# Editing an antibody Fv against a phosphopantetheine-binding protein

The binder covers a surface of short helices and loops on a phosphopantetheine-binding protein, where polar side chains lie beside hydrophobic ones. No design here was made or assayed, so all structures and outcomes are computed.

Target sequence: MDDAVLTAIRGSVLVVLPEVDPDRVTEDVSLTDLGANSIDRVDVVTMTMDELGISLSVTDFADVSDIGSLARLLRRHTP

Starting Fv: VH: EVQLVESGGGVVQPGRSLRLSCAASEFTFSSHNMHWVRQAPGKGLEWVALIKYVNDKKYYADSVKGRFTISRDNSKNTLYLQMNSLRAEDTAVYYCARVTGGERIFSDALDVWGQGTTVTVSS VL: EIVMTQSPAFMSATPGDKVNISCKASQDIIFFLNWYQQKPGEAAIFIIQEAAFLAPGISPRFSGSGYGTDFTLTINNIESEDAAYYFCLQDFTDVHTFGGGTKVEIK

The two are predicted to dock like this:
């Protein structure tokens, strides 16, 4: 079951990487696993943050490696 | 320990071909993007090629594009570099390198390097 | 290809010095800049990623800074084992490029 944060991440992934099978966008998968390059990874994160109204710096992502950990970080910063 | 071991170097004449191998051990090879990097005698490092583990998408430096082909065989935990139409300026030590396993979401650091194999292209 | 320009090409330092090495990109690469150390006859080792983040097991005497086009590697309290070539590498695009390198010698 996707919450608002996972829905936003999934939507951003499909915009940035339109050839990705939506069923592959799961919490245990990294953006690199989905074929994202460095720029794609920034684009997914910034697009998602823009949608959720969140503003974070690079240092906030120290423990982020996959979609699950990205979602957990972003949930902590949504009202 | 995580290891990368290059092989297949040697002395070849210009215009000839050579295939390098990079044997990987002690990590899940199929889950890492892989690179080739070379260093001409007395010179700096030059990036050569990248192969991604997700779709085998490949990228090359302009200096080798059209002549070199990067590939991988996940069943053998081996990375390859097929070098065709070799030139004197291809003389170098060739290193394979592994991209980190995603400890940082944004960067593709080369965290493990092999010790290199030497290719000499001379008449 | 994105051109990475390192300066100086050579430097000599005394143990205990603070050393700065510059790396400049031909276009904005945000923070997609890594640093590598290579001792003579050896493969390179990874020391800094994302412009500023120290690699595991690397001495905290090494630090990195920069954003956009201008990046710096700093070696505090330099020691004799730090004598090496230092290279920056941009990973902003899938086509990567190294800087020309900086040779650091210790007196």

Numbering is sequential along each chain. Initially, the heavy-chain CDR-H2 rests on target T32, D33 and G35, while CDR-H3 reaches target R41 and hydrophobic residues including L31, V45, F61 and V64. Light-chain loops cover target N37 to I39, V42, V58 and T59. Each round is compared with the parent sequence, the best design so far.

## Round 1: light-chain D91E and D94G

Together, D91E and D94G are expected to hurt badly. In the parent, these CDR-L3 aspartates hydrogen-bond to target S38 (through a backbone bond) and N37, respectively. Glycine removes a polar side chain and may loosen the loop, but the variant cannot be placed reliably, so its contacts are unknown. The parent sequence stays.

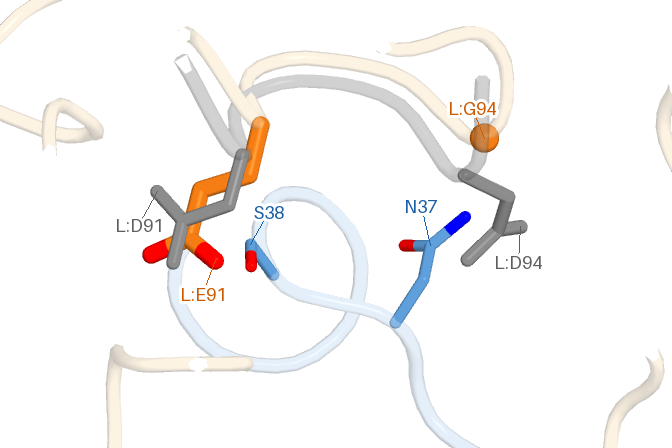
Light-chain D91E and D94G by target N37 and S38, with old side chains gray, new ones orange and target residues blue. Each close-up shows one of several predicted models, with close polar atoms joined by dashes; the description keeps to bonds found in a majority of the models.

## Round 2: light-chain F32S and F53K

This pair is predicted to be beneficial and is carried forward. Light-chain F32 lies against target S38 and V42, whereas serine only grazes S38. Lysine at 53 gives up the ring's contacts with target V58 and T59.

Those losses do not explain an improvement, which may come from the heavy chain resettling. Heavy-chain K52 and E103 gain hydrogen bonds to the backbone of target G35 and L31, respectively, although I105 lets go of target L31 and V64.

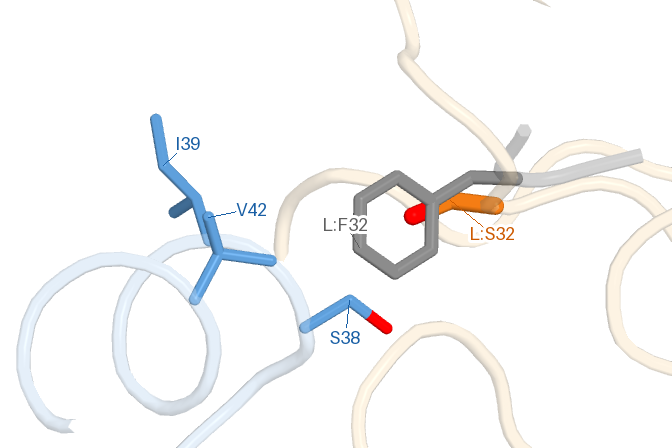
Light-chain F32S beside target S38, I39 and V42.

## Round 3: heavy-chain R104K and I105E

A large deleterious effect is predicted for these CDR-H3 edits, and neither is kept. Heavy-chain R104 hydrogen-bonds to target R41 and the A62 backbone, while lysine merely brushes target T32. I105 nestles against target R41, V45 and F61. Glutamate shifts toward target S30, L31, V64 and S65, bonding to the L31 and D66 backbones. Those bonds may not repay the cost of putting a charge among hydrophobic residues.

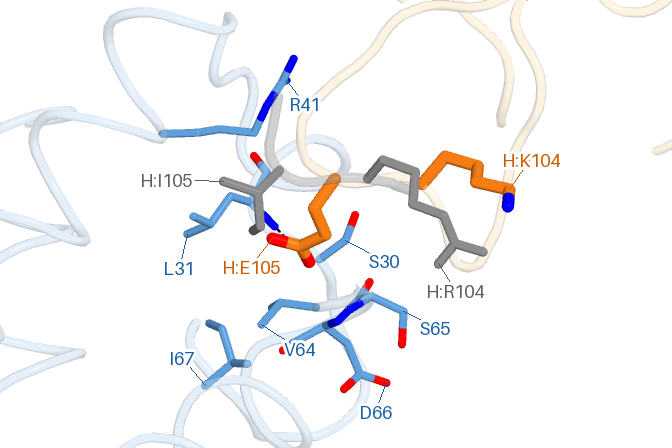
Heavy-chain R104K and I105E near target L31, R41, V64 and D66, with the old binder superimposed on the new pose.

## Round 4: heavy-chain N55R and light-chain A52F

N55R with A52F is expected to help, and both enter the parent sequence. Neither original residue has a lasting target contact. Heavy-chain R55 reaches target E19, forming a salt bridge and a hydrogen bond to its backbone, while light-chain F52 covers target V58. Heavy-chain I105 also regains target V64. Charge meets opposite charge and a ring meets a hydrophobic surface, so either edit could contribute.

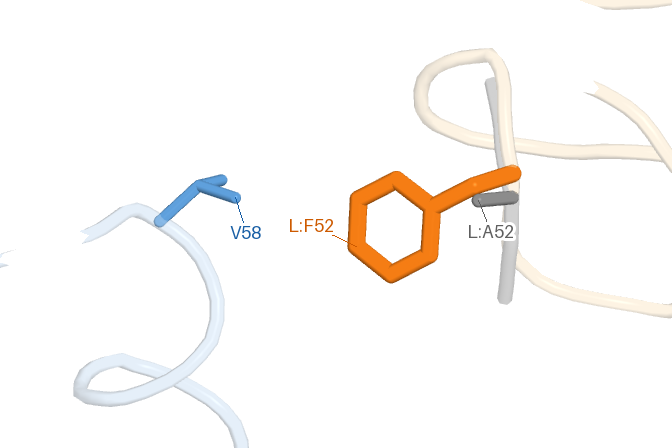
Light-chain A52F beside target V58.

## Round 5: heavy-chain E103H and D108W

Replacing these two acids is predicted to be strongly deleterious, leaving the parent unchanged. Heavy-chain E103 hydrogen-bonds along target S30 to T32, and D108 forms a salt bridge with target R41. Tryptophan cannot supply that charge and needs much more room. This is a plausible cause, though no dependable pose emerges to check it.

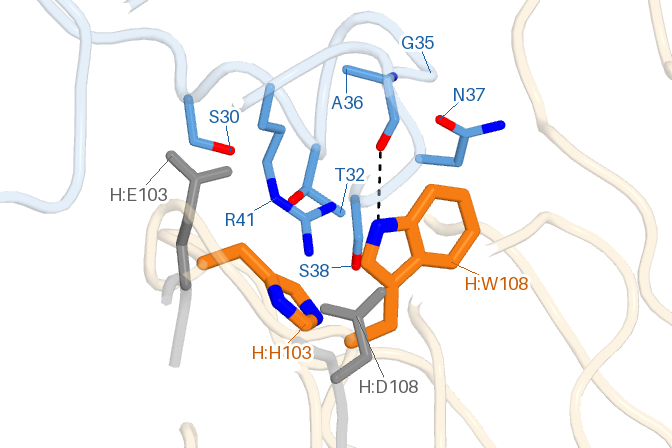
Heavy-chain E103H and D108W near target S30, T32, S38 and R41.

## Round 6: heavy-chain K52Q and light-chain I30L

These edits are expected to hurt and are dropped. Heavy-chain K52 donates a hydrogen bond to the target G35 backbone, but the shorter, uncharged glutamine only skims G35 to N37. Leucine loosens light-chain I30's contact with target V42. Backbone-mediated bonds from heavy-chain F106 to target S38 and light-chain F92 to target I39 also disappear, suggesting a poorer fit along this stretch.

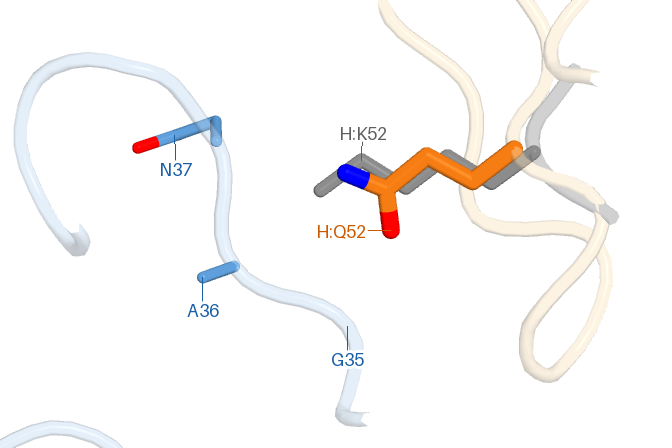
Heavy-chain K52Q beside target G35, A36 and N37.

## Round 7: heavy-chain Y53R, V54E and I105P

The prediction for this trio is strongly deleterious, so the parent stands. Heavy-chain Y53 rests on target T32 and D33, hydrogen-bonding to both the side chain and backbone of D33. Arginine forms a salt bridge with D33 but approaches the like charge of target R24. Glutamate at 54 pairs with R24, giving up valine's contact with D33.

Proline at 105 loses isoleucine's packing on target V45, F61 and V64 and its backbone bond to R41. The new salt bridges apparently cannot offset these losses.

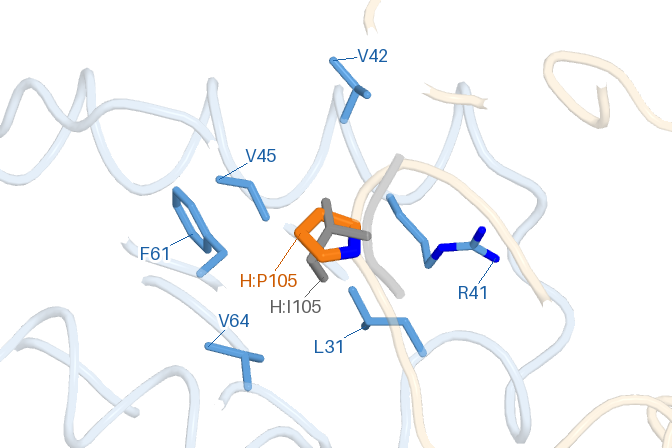
Heavy-chain I105P near target R41, V45, F61 and V64.

## Round 8: heavy-chain H32R, light-chain S32L and F92Y

This combination is predicted to be beneficial and becomes the parent sequence. Where light-chain S32 hardly reaches target S38, leucine sits against S38, I39 and V42. Light-chain Y92 retains phenylalanine's packing and backbone bond with target I39, and heavy-chain 32 has no stable target contact either way.

Elsewhere, heavy-chain I105 gains target L31 and L70, while E103 withdraws from target S30 and L31. Leucine's hydrophobic fit is the most visible explanation, though it is not isolated.

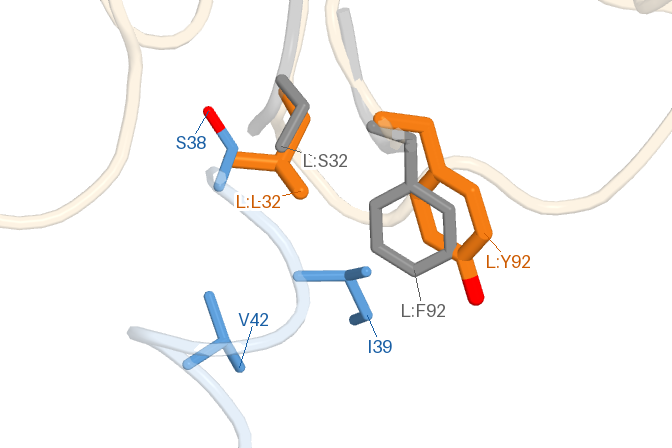
Light-chain S32L and F92Y beside target S38, I39 and V42.

## Round 9: light-chain D91E and D94N

Both edits are conservative, yet together they are expected to hurt and are not kept. Light-chain E91 still hydrogen-bonds to target S38 but loses aspartate's backbone bond there. N94 preserves the contacts with target N37. Light-chain Y92 also loses its backbone bond to target I39, suggesting that CDR-L3 is sensitive to small changes in geometry.

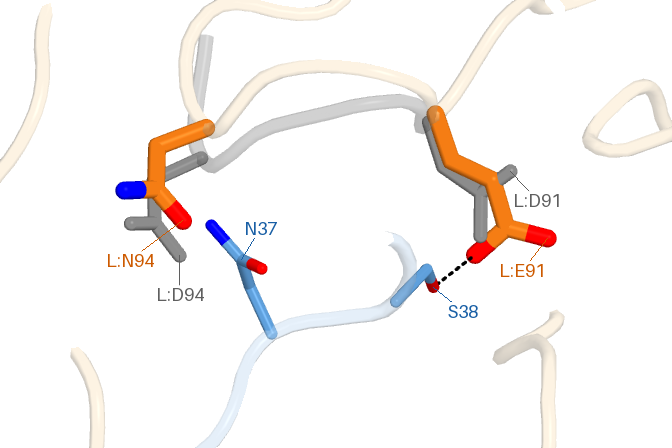
Light-chain D91E and D94N beside target N37 and S38.

## Round 10: heavy-chain N33L and E103Y

The pair is expected to hurt considerably and is discarded. Leucine settles on target T32, which heavy-chain N33 only brushes. Tyrosine finds no steady partner, but E103 by now only grazes target A62 and V64. Heavy-chain V54 loses target G35, and the bond between light-chain Y92 and target I39 breaks. These modest changes do not fully explain so large a penalty.

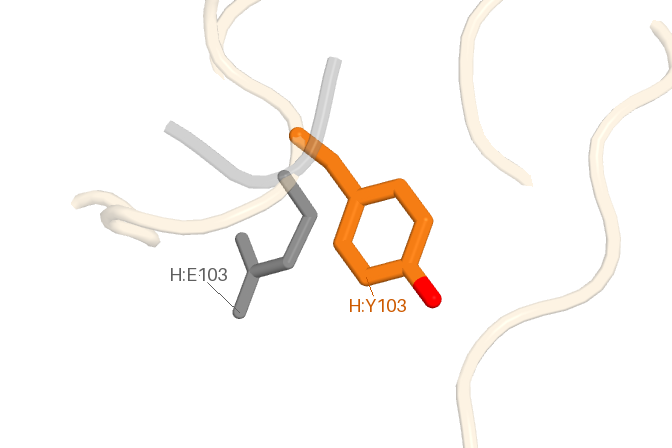
Heavy-chain E103Y, with no target residue near enough to draw.

## Round 11: heavy-chain R104V and light-chain D94E

R104V with D94E is predicted to be deleterious, and the parent remains. Heavy-chain 104 makes only glancing contacts around target A62 and V64 with either side chain, and light-chain E94 keeps the hydrogen bond to target N37. The cost may be indirect, since heavy-chain K52 and light-chain Y92 lose their bonds to the backbone of target G35 and I39.

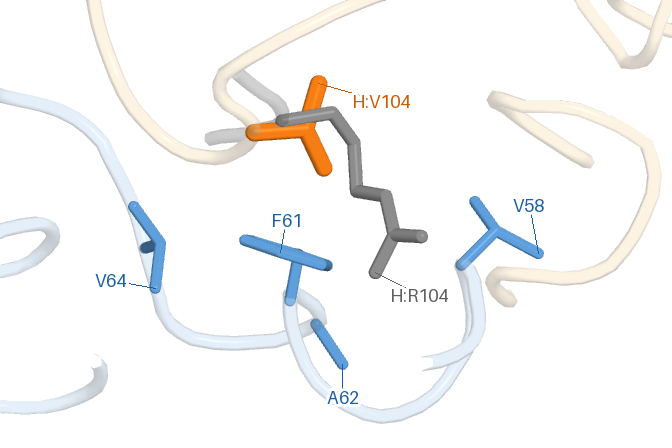
Heavy-chain R104V near target V58, F61, A62 and V64.

## Round 12: light-chain F31L, L32F and D94E

These three edits are expected to hurt severely, and none is retained. Leucine at 31 keeps the ring's contact with target V58 but loses V42. Phenylalanine at 32 keeps target S38 and V42 but loses I39. E94 bonds to target N37 with less packing than aspartate. Heavy-chain I105 also leaves target L31 and L70, so shape appears to matter here beyond hydrophobicity alone.

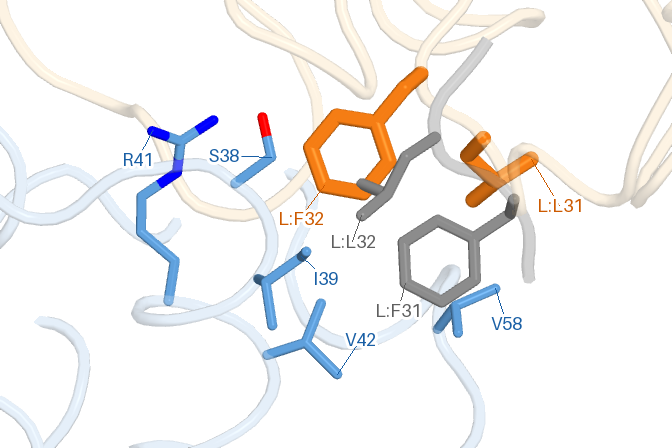
Light-chain F31L and L32F near target S38, I39, V42 and V58.

## Round 13: heavy-chain D108E and light-chain I30L

The predicted effect is neutral, and the parent is kept. Heavy-chain E108 preserves the salt bridge to target R41 and adds packing against it, suggesting that either acid can serve. Light-chain L30 again loosens the contact with target V42. Its apparent tolerance here points toward K52Q as the costlier edit in round 6, although the backgrounds differ.

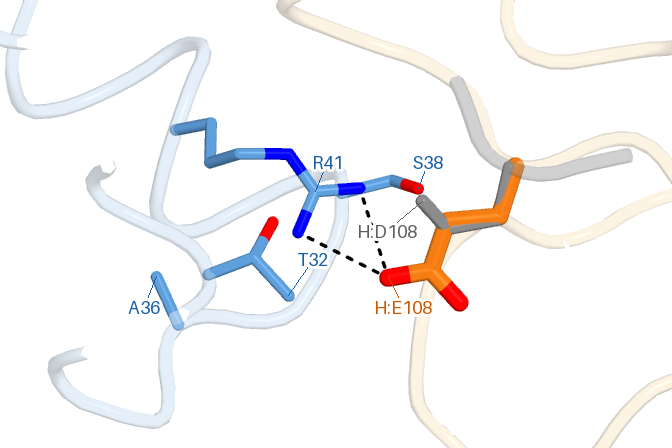
Heavy-chain D108E near target S38 and R41.

## Round 14: heavy-chain Y53W, light-chain D91Y and D94Y

This set is predicted to be highly deleterious and is set aside. Heavy-chain W53 spreads over target D33 to G35 and bonds to the T32 backbone, but loses tyrosine's hydrogen bonds to D33. Light-chain Y91 keeps only the backbone bond to target S38, and Y94 trades its hydrogen bond with target N37 for one with D40. The larger rings seem to disrupt a closely matched polar network.

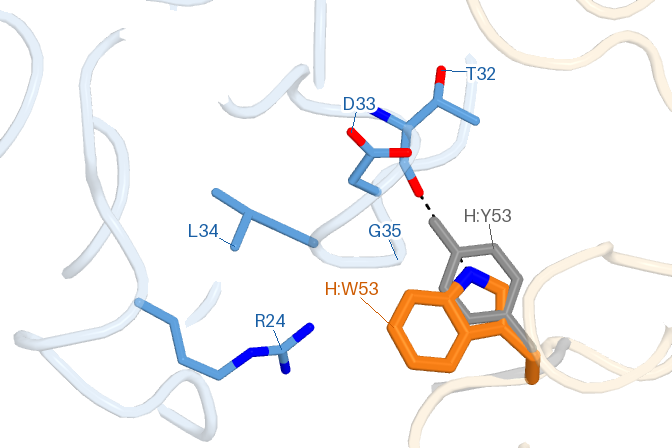
Heavy-chain Y53W near target T32, D33, L34 and G35, with the old binder superimposed on the new pose.

## Round 15: heavy-chain S107D and light-chain L32M

Together these edits are expected to hurt greatly, so the parent carries on. Light-chain M32 holds target S38 but loses leucine's contacts with I39 and V42. Heavy-chain D107 gains a backbone bond to target R41, which serine scarcely reaches, while neighboring F106 loses its backbone bonds to target S38 and R41. Lost hydrophobic cover and a shifted CDR-H3 could both contribute.

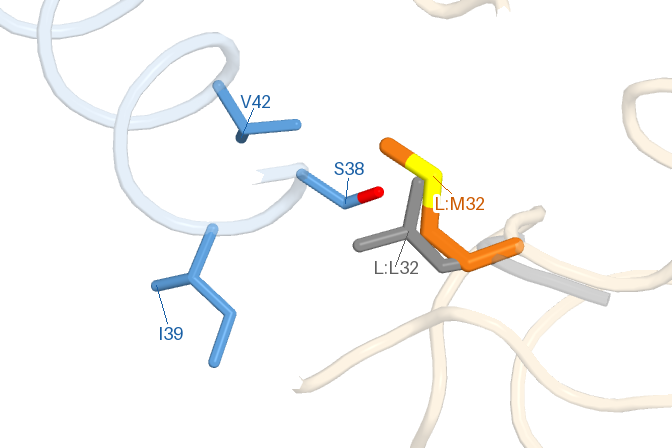
Light-chain L32M beside target S38, I39 and V42.

## Round 16: heavy-chain R104P and S107D

This pair is predicted to be neutral and is not adopted. Both positions stay peripheral, with heavy-chain 104 brushing target V64 and 107 brushing target S38 and R41, before and after. Tolerance of S107D here casts suspicion on L32M in round 15, though proline could be compensating.

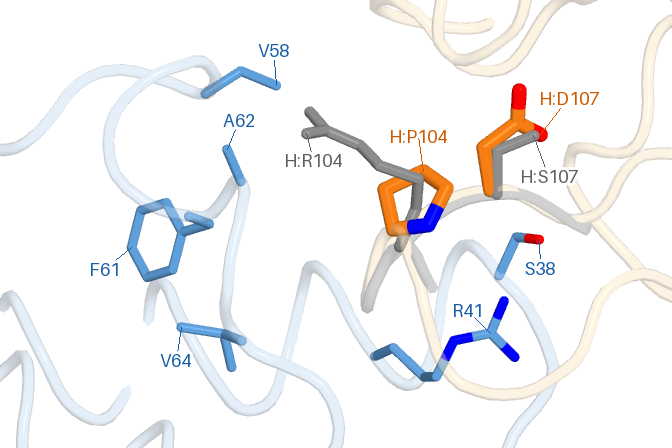
Heavy-chain R104P and S107D near target S38, R41, A62 and V64.

## The resulting design

The best design comes from round 8 and is predicted to be far better than the start, with a confidently modelled interface. It carries heavy-chain H32R and N55R, and light-chain F32L, A52F, F53K and F92Y.

Final Fv: VH: EVQLVESGGGVVQPGRSLRLSCAASEFTFSSRNMHWVRQAPGKGLEWVALIKYVRDKKYYADSVKGRFTISRDNSKNTLYLQMNSLRAEDTAVYYCARVTGGERIFSDALDVWGQGTTVTVSS VL: EIVMTQSPAFMSATPGDKVNISCKASQDIIFLLNWYQQKPGEAAIFIIQEAFKLAPGISPRFSGSGYGTDFTLTINNIESEDAAYYFCLQDYTDVHTFGGGTKVEIK

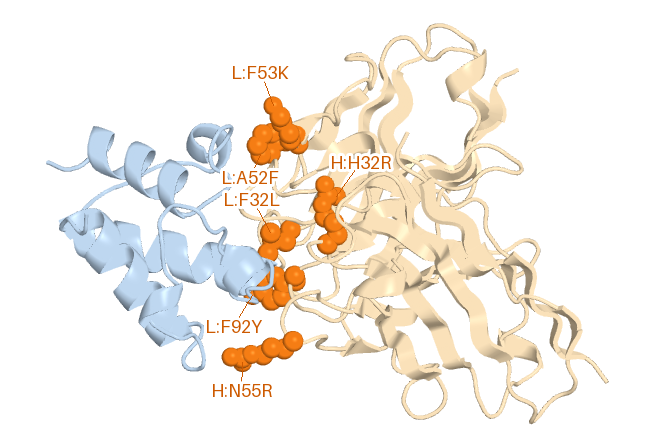
The final complex, with the target pale blue, the binder pale orange and side chains that differ from the start as orange spheres.

## What this target wants from a binder

The predictions favor well-fitted hydrophobic cover. Heavy-chain I105 meets target L31, V64 and L70, and F106 spans target R41, V42, V45, V58 and F61. In the light chain, I30, F31 and branched L32 surround target V42, while aromatic F52 covers target V58 and T59.

They also favor precise polar partners. On the heavy chain, these are an acid at 108 for target R41, arginine at 55 for E19, lysine at 52 for the G35 backbone and tyrosine at 53 for D33. On the light chain, short aspartates at 91 and 94 meet target S38 and N37, flanking an aromatic at 92 that packs and backbone-bonds with target I39.

Because the edits come in groups, individual preferences remain inferences. The predictions argue against charge or proline at heavy-chain 105, bulky replacements for the acids at heavy-chain 103 and 108, changes to the two CDR-L3 aspartates, and new contacts gained at the expense of hydrogen bonds along target G35 to I39.